# Mutations in a minibinder against a putative 3-methyladenine DNA glycosylase

The target is a putative bacterial 3-methyladenine DNA glycosylase, or possibly one domain of it.

Target sequence: MKLTYDFYNRHVVEVAKDLLGKKLVWGEFEGIITETEAYRGLDDAASHAALGMTSRSQIMFGPPGHVYVYLIYGMYHCLNIVTEESGQPSAVLIRGLKLSDVYLNGPGKICRHLNIDRTHNNLCLVNHDSMYLMEGITNPTYQETARVGIKKAVDKLWRFIITPEEMYHL

Starting 70-residue minibinder: DLIEELKKLAVKFYGKRDPEAAEILEEEDDPEEFLELVKKFIEYFKKHEKEVIDTKEFKEIEKIYKEIIQ

This is the structural model for those sequences.
Amino acid sequence: MKLTYDFYNRHVVEVAKDLLGKKLVWGEFEGIITETEAYRGLDDAASHAALGMTSRSQIMFGPPGHVYVYLIYGMYHCLNIVTEESGQPSAVLIRGLKLSDVYLNGPGKICRHLNIDRTHNNLCLVNHDSMYLMEGITNPTYQETARVGIKKAVDKLWRFIITPEEMYHL
Amino acid sequence: DLIEELKKLAVKFYGKRDPEAAEILEEEDDPEEFLELVKKFIEYFKKHEKEVIDTKEFKEIEKIYKEIIQ
């Protein structure tokens, strides 16, 4: 039922697309992932790891299926999921989550609503009892666009978002 | 007033870069909390995104912030 190691141990773009429609479970919360962005340090100038390993980007080089949580601008947290084998820095940013009664359309909104912060950094989605991903909606219709707010690698269409038509039925 | 001018500049700076950050800055009504947010974002860009610190927009934000806290 939980997504396994092999789901996450794939190219970051494939994982980012396949995460759409999956159910994120965290304690009492559950929701459908509606928007993702892929980041890959080795060939992506917009990645936190583009210029190598730092204390911040270190988790991106680690095992797939781990979450990477960081605070940006001192303002809000972002939830990411590490992909690809250890040594290959890559992660998927979760930008949209639909719960039964609310649509969280921003990474900061997601973390605030679910009470996710840096204390959850490096948590393993494969092995954790309370935080994990599982199957949800099969093959939702989605769009590919440029990533939000970046100035480098803008030609990479590595943002994936469930279409408004599909979103309406969630 | 300088705080309102700083807010308009910071919201405009983020509006194209990160709409969620712009919303946070615009909605903060407490001047002391707002200034703390600006302090943290200045520190963030100086540490992580050096290309931004040379832009006219960032320099003006930093200038007004420094005038307020002097």
């Amino acid at each position: 039922m939980k997504l396994t190691y092999d789901f996450y141990n794939r190219h970051v773009v494939e994982v980012a697309k396949d995460l759409l429609g999956k159910k994120l479970v965290w304690g009492e919360f559950e929701g459908i992932i509606t928007e993702t962005e892929a980041y890959r340090g080795l060939d992506d100038a917009a990645s936190h790891a583009a210029l190598g390993m730092t204390s911040r980007s270190q988790i991106m080089f680690g095992p797939p299926g781990h979450v990477y949580v960081y605070l940006i601008y001192g303002m809000y947290h972002c939830l990411n999921i590490v992909t690809e084998e250890s040594g290959q820095p890559s992660a998927v940013l979760i930008r949209g989550l639909k719960l039964s009664d609310v649509y969280l359309n921003g990474p900061g909104k997601i973390c605030r609503h679910l009470n996710i912060d840096r204390t959850h950094n490096n948590l393993c989605l494969v092995n954790h009892d309370s935080m994990y991903l599982m199957e949800g909606i099969t093959n939702p219709t989605y769009q590919e666009t440029a990533r939000v707010g970046i100035k480098k690698a803008v030609d990479k269409l590595w943002r994936f978002i469930i279409t408004p038509e599909e979103m309406y039925h969630l | 007033d300088l705080i309102e001018e700083l807010k308009k500049l910071a919201v405009k700076f983020y509006g194209k870069r990160d709409p969620e950050a712009a919303e946070i800055l615009e909605e903060e009504d407490d001047p002391e909390e707002f200034l703390e947010l600006v302090k943290k974002f200045i520190e963030y860009f100086k540490k992580h995104e050096k290309e931004v610190i040379d832009t006219k927009e960032f320099k003006e934000i930093e200038k007004i912030y420094k005038e307020i806290i002097q």

The target site combines loop residues (Tyr73, Gly74, Val148, Gly149), strand residues (Met75, Tyr76, Arg95, Asn105) and helical residues (Pro107, Lys109, Arg112). All structures and binding outcomes described here are computed, not measured.

## Design 1: Y44L

The predicted effect of Y44L on binding is detrimental. Leucine replaces an aromatic ring in binder helix 3, but neither version docks reliably, so contacts cannot explain the loss. The starting design remains the running best.

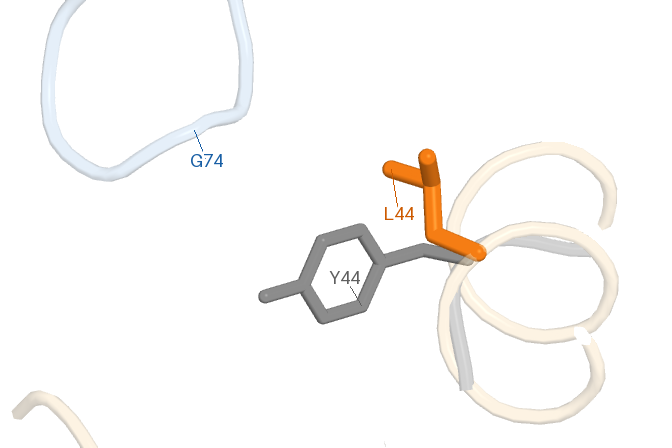
Y44L near target Gly74, with the old binder laid onto the new pose, the old side chain gray, the new one orange and the target blue. These views use one predicted model apiece and draw its polar contacts as dashes; the text follows the consensus of the predictions, so the two can differ.

## Design 2: I24T

I24T is predicted to do little to binding. Binder helix 2 receives a smaller, more polar side chain, and the placement on the target stays uncertain. The mutation is not kept.

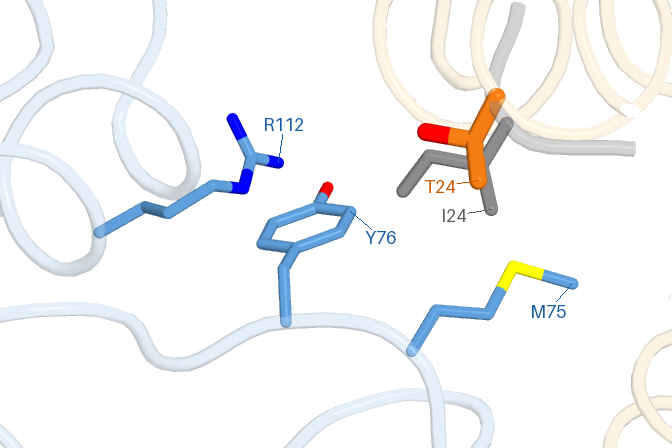
I24T with target Met75, Tyr76 and Arg112.

## Design 3: F41M

F41M leaves the binder's modelled hold on the target far tighter. A well-defined complex now appears, although Met41, in binder helix 3, only grazes target Tyr73. So small a contact suggests an indirect benefit, perhaps because flexible methionine lets the surfaces settle together where a rigid ring does not. This becomes the running best.

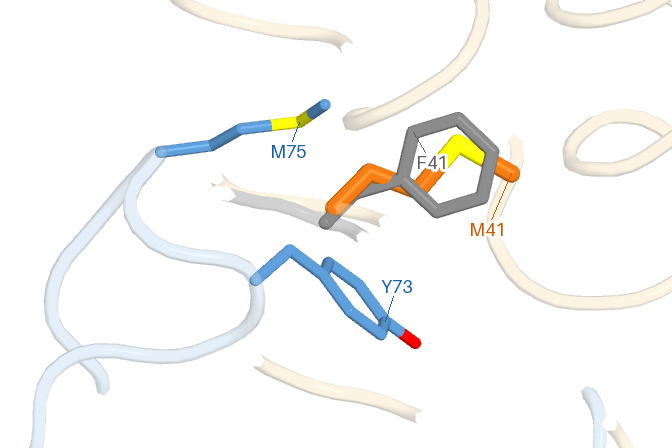
F41M with target Tyr73 and Met75.

## Design 4: Y14M

Computed against the running best, Y14M is positive for binding. In binder helix 1, Tyr14 lies against target Tyr73 and Met75, whereas Met14 meets only Tyr73. Binder Met41 now reaches target Met75, while binder Asp18 loses its hydrogen bond to target Tyr73. The slimmer side chain may make room for Met41. Y14M is carried forward.

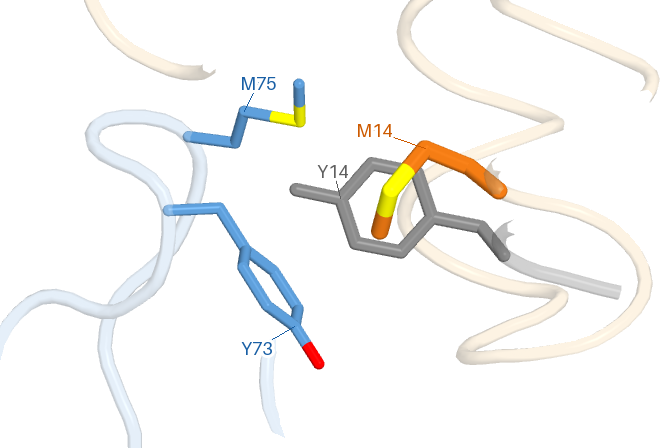
Y14M with target Tyr73 and Met75.

## Design 5: D18S and E20D

Predicted binding after D18S and E20D is stronger. In a binder loop, Ser18 preserves aspartate's contacts with target Tyr73 and Tyr76, including the hydrogen bond to Tyr76. In binder helix 2, the shorter Asp20 gives up target Pro107 but still touches Tyr76 and Gly106 and hydrogen-bonds to the backbone of Gly108 and Lys109. Binder Ala21 leaves target Tyr73. No new contact explains the gain, and neither mutation can be credited alone. Both are kept.

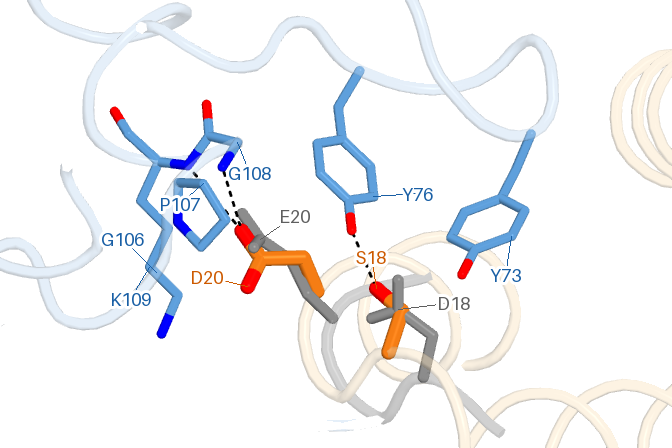
E20D and D18S with target Tyr73, Tyr76 and Gly106 through Lys109.

## Design 6: I24L

After I24L, the binder is expected to show near parity in affinity with the running best. Binder Ile24 touches target Met75 and Tyr76, and Leu24 only Tyr76. Binder Ala21 and Pro19 pick up target Met75 and Gly149, respectively. Binder Asp20 exchanges its backbone hydrogen bonds and its contact with target Gly106 for a salt bridge to target Arg95. These changes appear to cancel, and Ile24 stays.

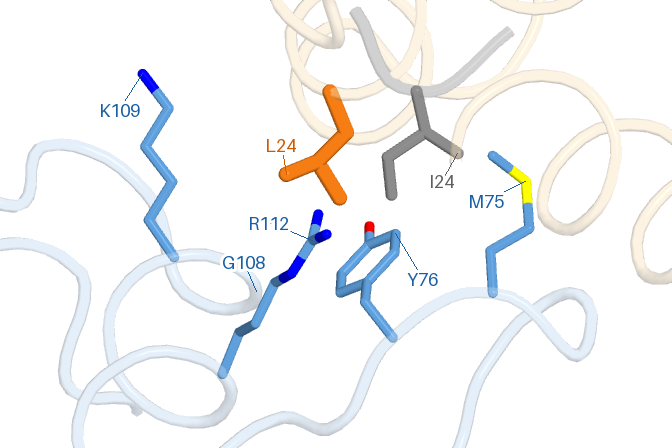
I24L with target Met75, Tyr76, Gly108, Lys109 and Arg112.

## Design 7: L25F and M41S

The predicted effect of L25F with M41S is strongly detrimental. Both binder positions, in helices 2 and 3, still contact target Met75, and binder Ala21 joins them. Phenylalanine may crowd that methionine, or small, polar serine may cover it poorly. The pair is discarded.

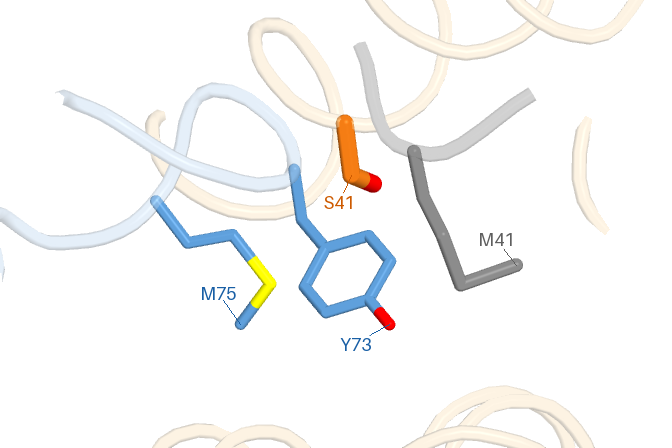
M41S with target Tyr73 and Met75.

## Design 8: L25I

L25I is predicted to reduce binding. Either isomer at binder position 25 rests on target Met75, so the contacts do not explain the difference. Isoleucine branches closer to the backbone, which may fit less well here. Leu25 is retained.

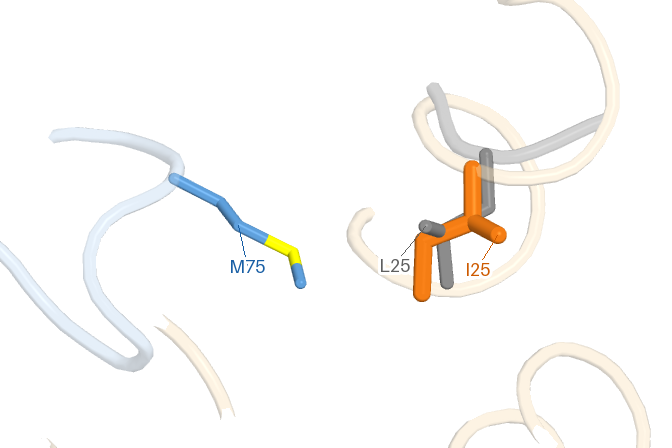
L25I with target Met75.

## Design 9: D20L, L25F and F45V

D20L, L25F and F45V leave the modelled hold far looser. The binder shifts, and its Leu20, lacking aspartate's hydrogen bonds, lies against target Tyr70, Ile72, Cys78 and Leu93. Binder Phe25 keeps target Met75, and Val45, in binder helix 3, keeps target Tyr73.

Binder Glu23 switches its salt bridge from target Lys109 to Arg95, and binder Glu28 gains one with target Arg112. Meanwhile, binder Ser18 loses its hydrogen bond to target Tyr76, and binder Tyr44 leaves target Ile72. Removing the aspartate plausibly drives the shift, but its effect is not isolated. None of the mutations is kept.

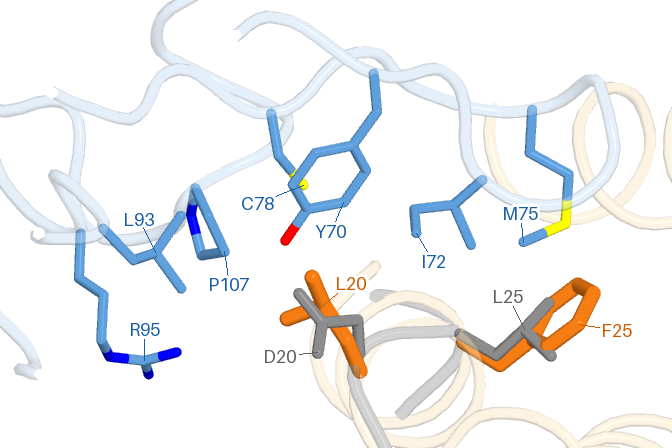
D20L and L25F, with the old binder laid onto the new pose, among target Tyr70, Ile72, Met75, Cys78 and Leu93.

## Design 10: K40N and M41V

Computed against the running best, K40N with M41V is negative for binding. In binder helix 3, Asn40 keeps lysine's contact with target Gly74 and adds a hydrogen bond to its backbone. Binder Val41 still meets target Met75, now alongside binder Ala21 and Leu37. The added contacts do not account for a loss, though valine's shorter reach might. The running best is unchanged.

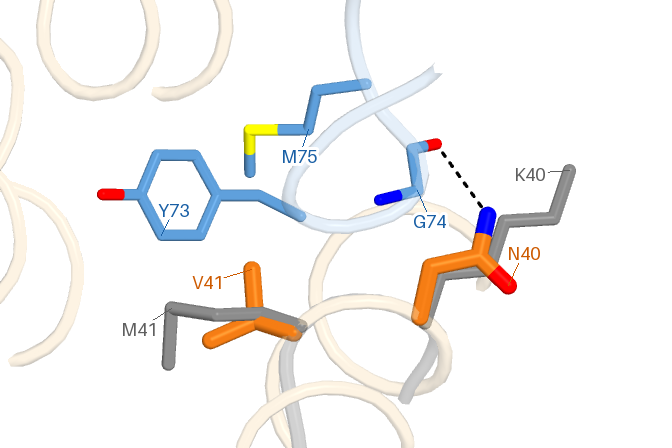
K40N and M41V with target Tyr73, Gly74 and Met75.

## Design 11: Y44L

Predicted binding after Y44L, now made in the current running best, is far weaker. Binder Tyr44 lies against target Ile72 and Tyr73, whereas the leucine variant has no reliable placement at all. A flat ring probably helps seat helix 3 on this target loop. Tyr44 stays.

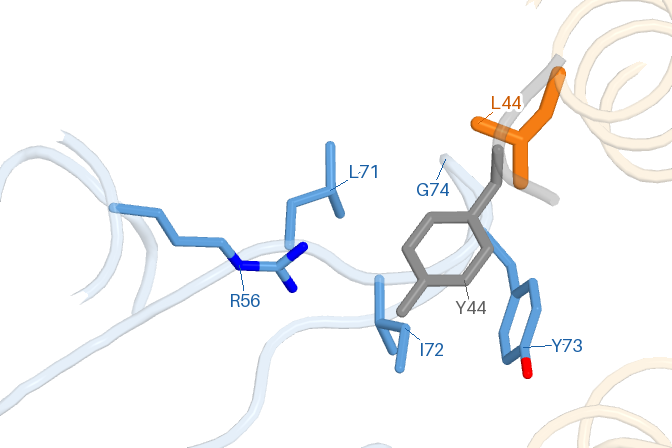
Y44L with target Arg56 and Leu71 through Gly74.

## Design 12: R17D, L25V and L37I

After R17D, L25V and L37I, the binder is expected to show a large loss in affinity. Arg17, in binder helix 1, only brushes target Tyr73, Val148, Gly149 and Lys151, while Asp17 forms a salt bridge with Lys151. Binder Val25 keeps target Met75, and Ile37, in binder helix 3, engages it more than leucine does. Binder Asp20, however, loses its hydrogen bond to the target Lys109 backbone. The β-branched side chains may suit these helices poorly, but the cause is unresolved. All three are dropped.

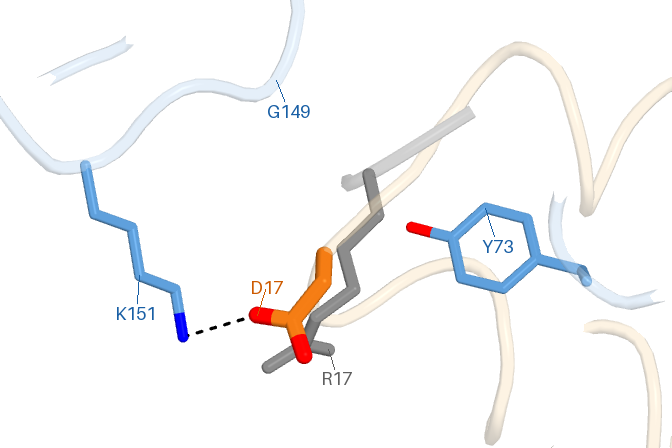
R17D with target Tyr73, Gly149 and Lys151.

## Design 13: D20S

The predicted effect of D20S is strongly detrimental. Binder Ser20 still touches target Tyr76 but loses Gly106 and the hydrogen bonds to the Gly108 and Lys109 backbone. Serine presumably lacks the reach and charge that suit a carboxylate to backbone amides. Asp20 is retained.

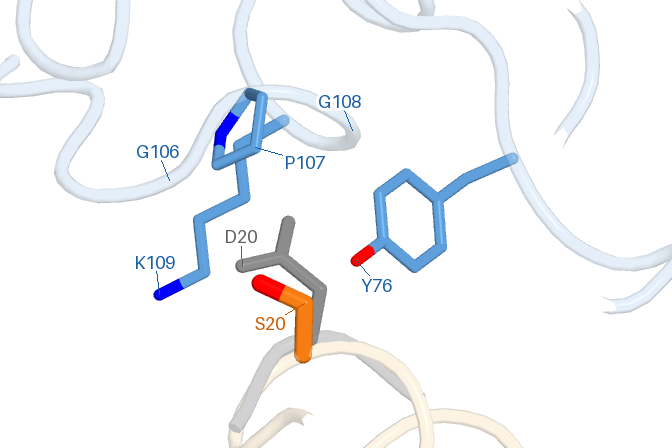
D20S with target Tyr76 and Gly106 through Lys109.

## Design 14: E49F

E49F is predicted to reduce binding sharply. Glu49, in a binder loop, only skims target Tyr73, and Phe49 makes no consistent target contact. Binder Asp20 loses its hydrogen bond to the target Lys109 backbone, but the local contacts do not explain so large an effect. Glu49 stays.

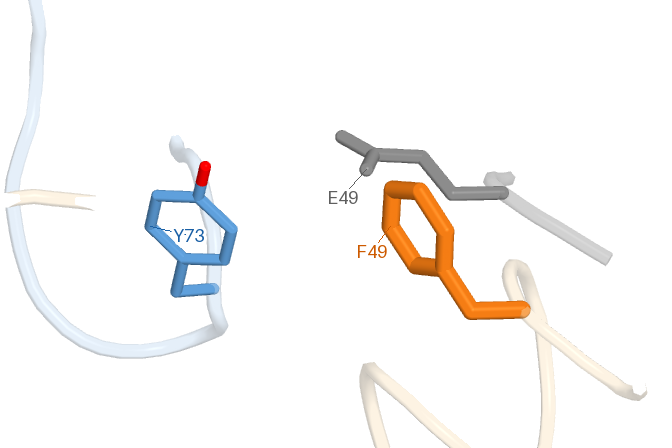
E49F with target Tyr73.

## Design 15: S18M

S18M leaves the modelled hold far looser. Binder Met18 keeps target Tyr73 but loses serine's contact and hydrogen bond with Tyr76. Binder Asp20 also trades its backbone hydrogen bonds for a salt bridge with target Arg95. That trade accompanies a neutral result in design 6, so the larger, nonpolar side chain in the loop is the likelier problem. Ser18 is retained.

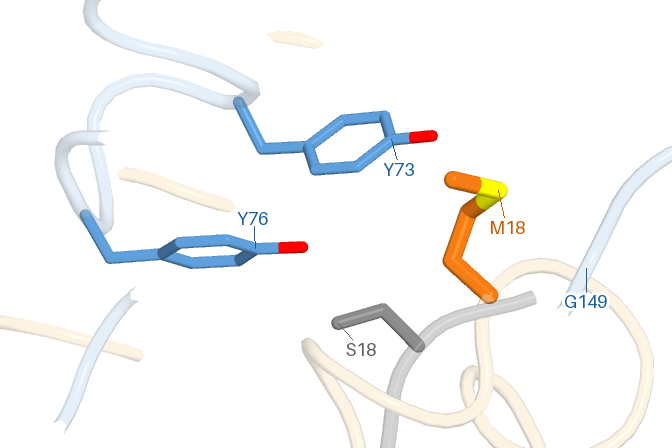
S18M with target Tyr73, Tyr76 and Gly149.

## Design 16: I24L, K40G and Y44H

Computed against the running best, the combination of I24L, K40G and Y44H is positive for binding. Binder Leu24 keeps target Tyr76 and releases Met75. Binder Gly40, without lysine's side chain against target Gly74, only grazes that residue and Tyr73. Binder His44 keeps a ring on target Tyr73 but leaves Ile72.

Binder Pro19 and Ala21 gain target Gly149 and Met75, respectively. Binder Asp20 forms a salt bridge with target Arg95, giving up Tyr76, Gly106 and the hydrogen bond to Gly108. Since I24L alone is neutral, the gain probably requires one or both of the other mutations. All three are kept.

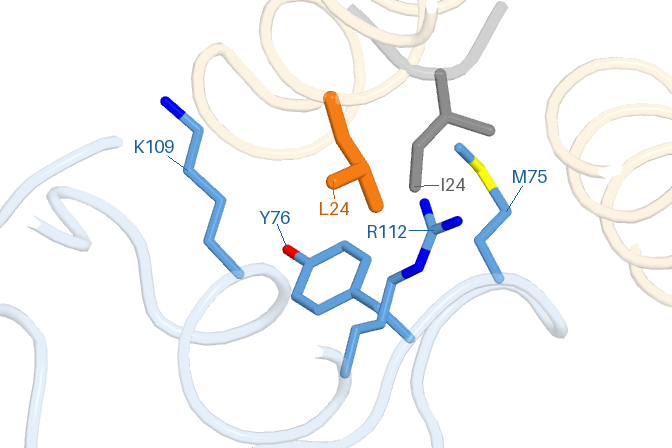
I24L with target Met75, Tyr76, Lys109 and Arg112.

## Final design: Y14M, D18S, E20D, I24L, K40G, F41M and Y44H

Design 16 is the overall best, with a confidently modelled interface and far better predicted binding than the start.

Final sequence: DLIEELKKLAVKFMGKRSPDAAELLEEEDDPEEFLELVKGMIEHFKKHEKEVIDTKEFKEIEKIYKEIIQ

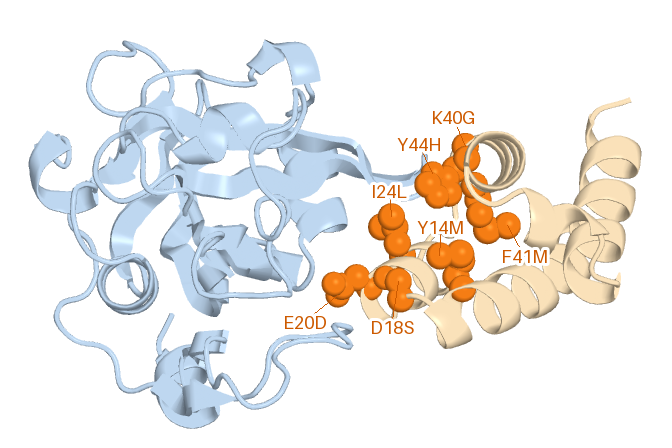
The final complex, with the target pale blue, the binder pale orange and side chains that differ from the start as orange spheres.

## What the predictions favor

The predictions favor a largely nonpolar binder face over target Tyr73, Met75 and Tyr76. Binder Met14, Ala21, Leu25, Leu37 and Met41 surround Met75, binder Met14, Ser18, His44 and Phe45 meet Tyr73, and binder Leu24 covers Tyr76. On the binder, methionine is preferred to the original aromatics at 14 and 41, leucine at 25, a ring at 44 and a small polar residue at 18.

Acidic side chains complement the target's basic residues. Binder Asp20 pairs with target Arg95, binder Glu23 and Glu27 with target Lys109, and binder Glu28 and Glu33 with target Arg112. Of these, only position 20 is tested, and it favors a carboxylate.

The predictions disfavor Met18, Ser20, Ile25, Leu44 and Phe49 in the binder. Serine or valine at 41, leucine at 20 and phenylalanine or valine at 25 also fare poorly, although each is tested only alongside other mutations.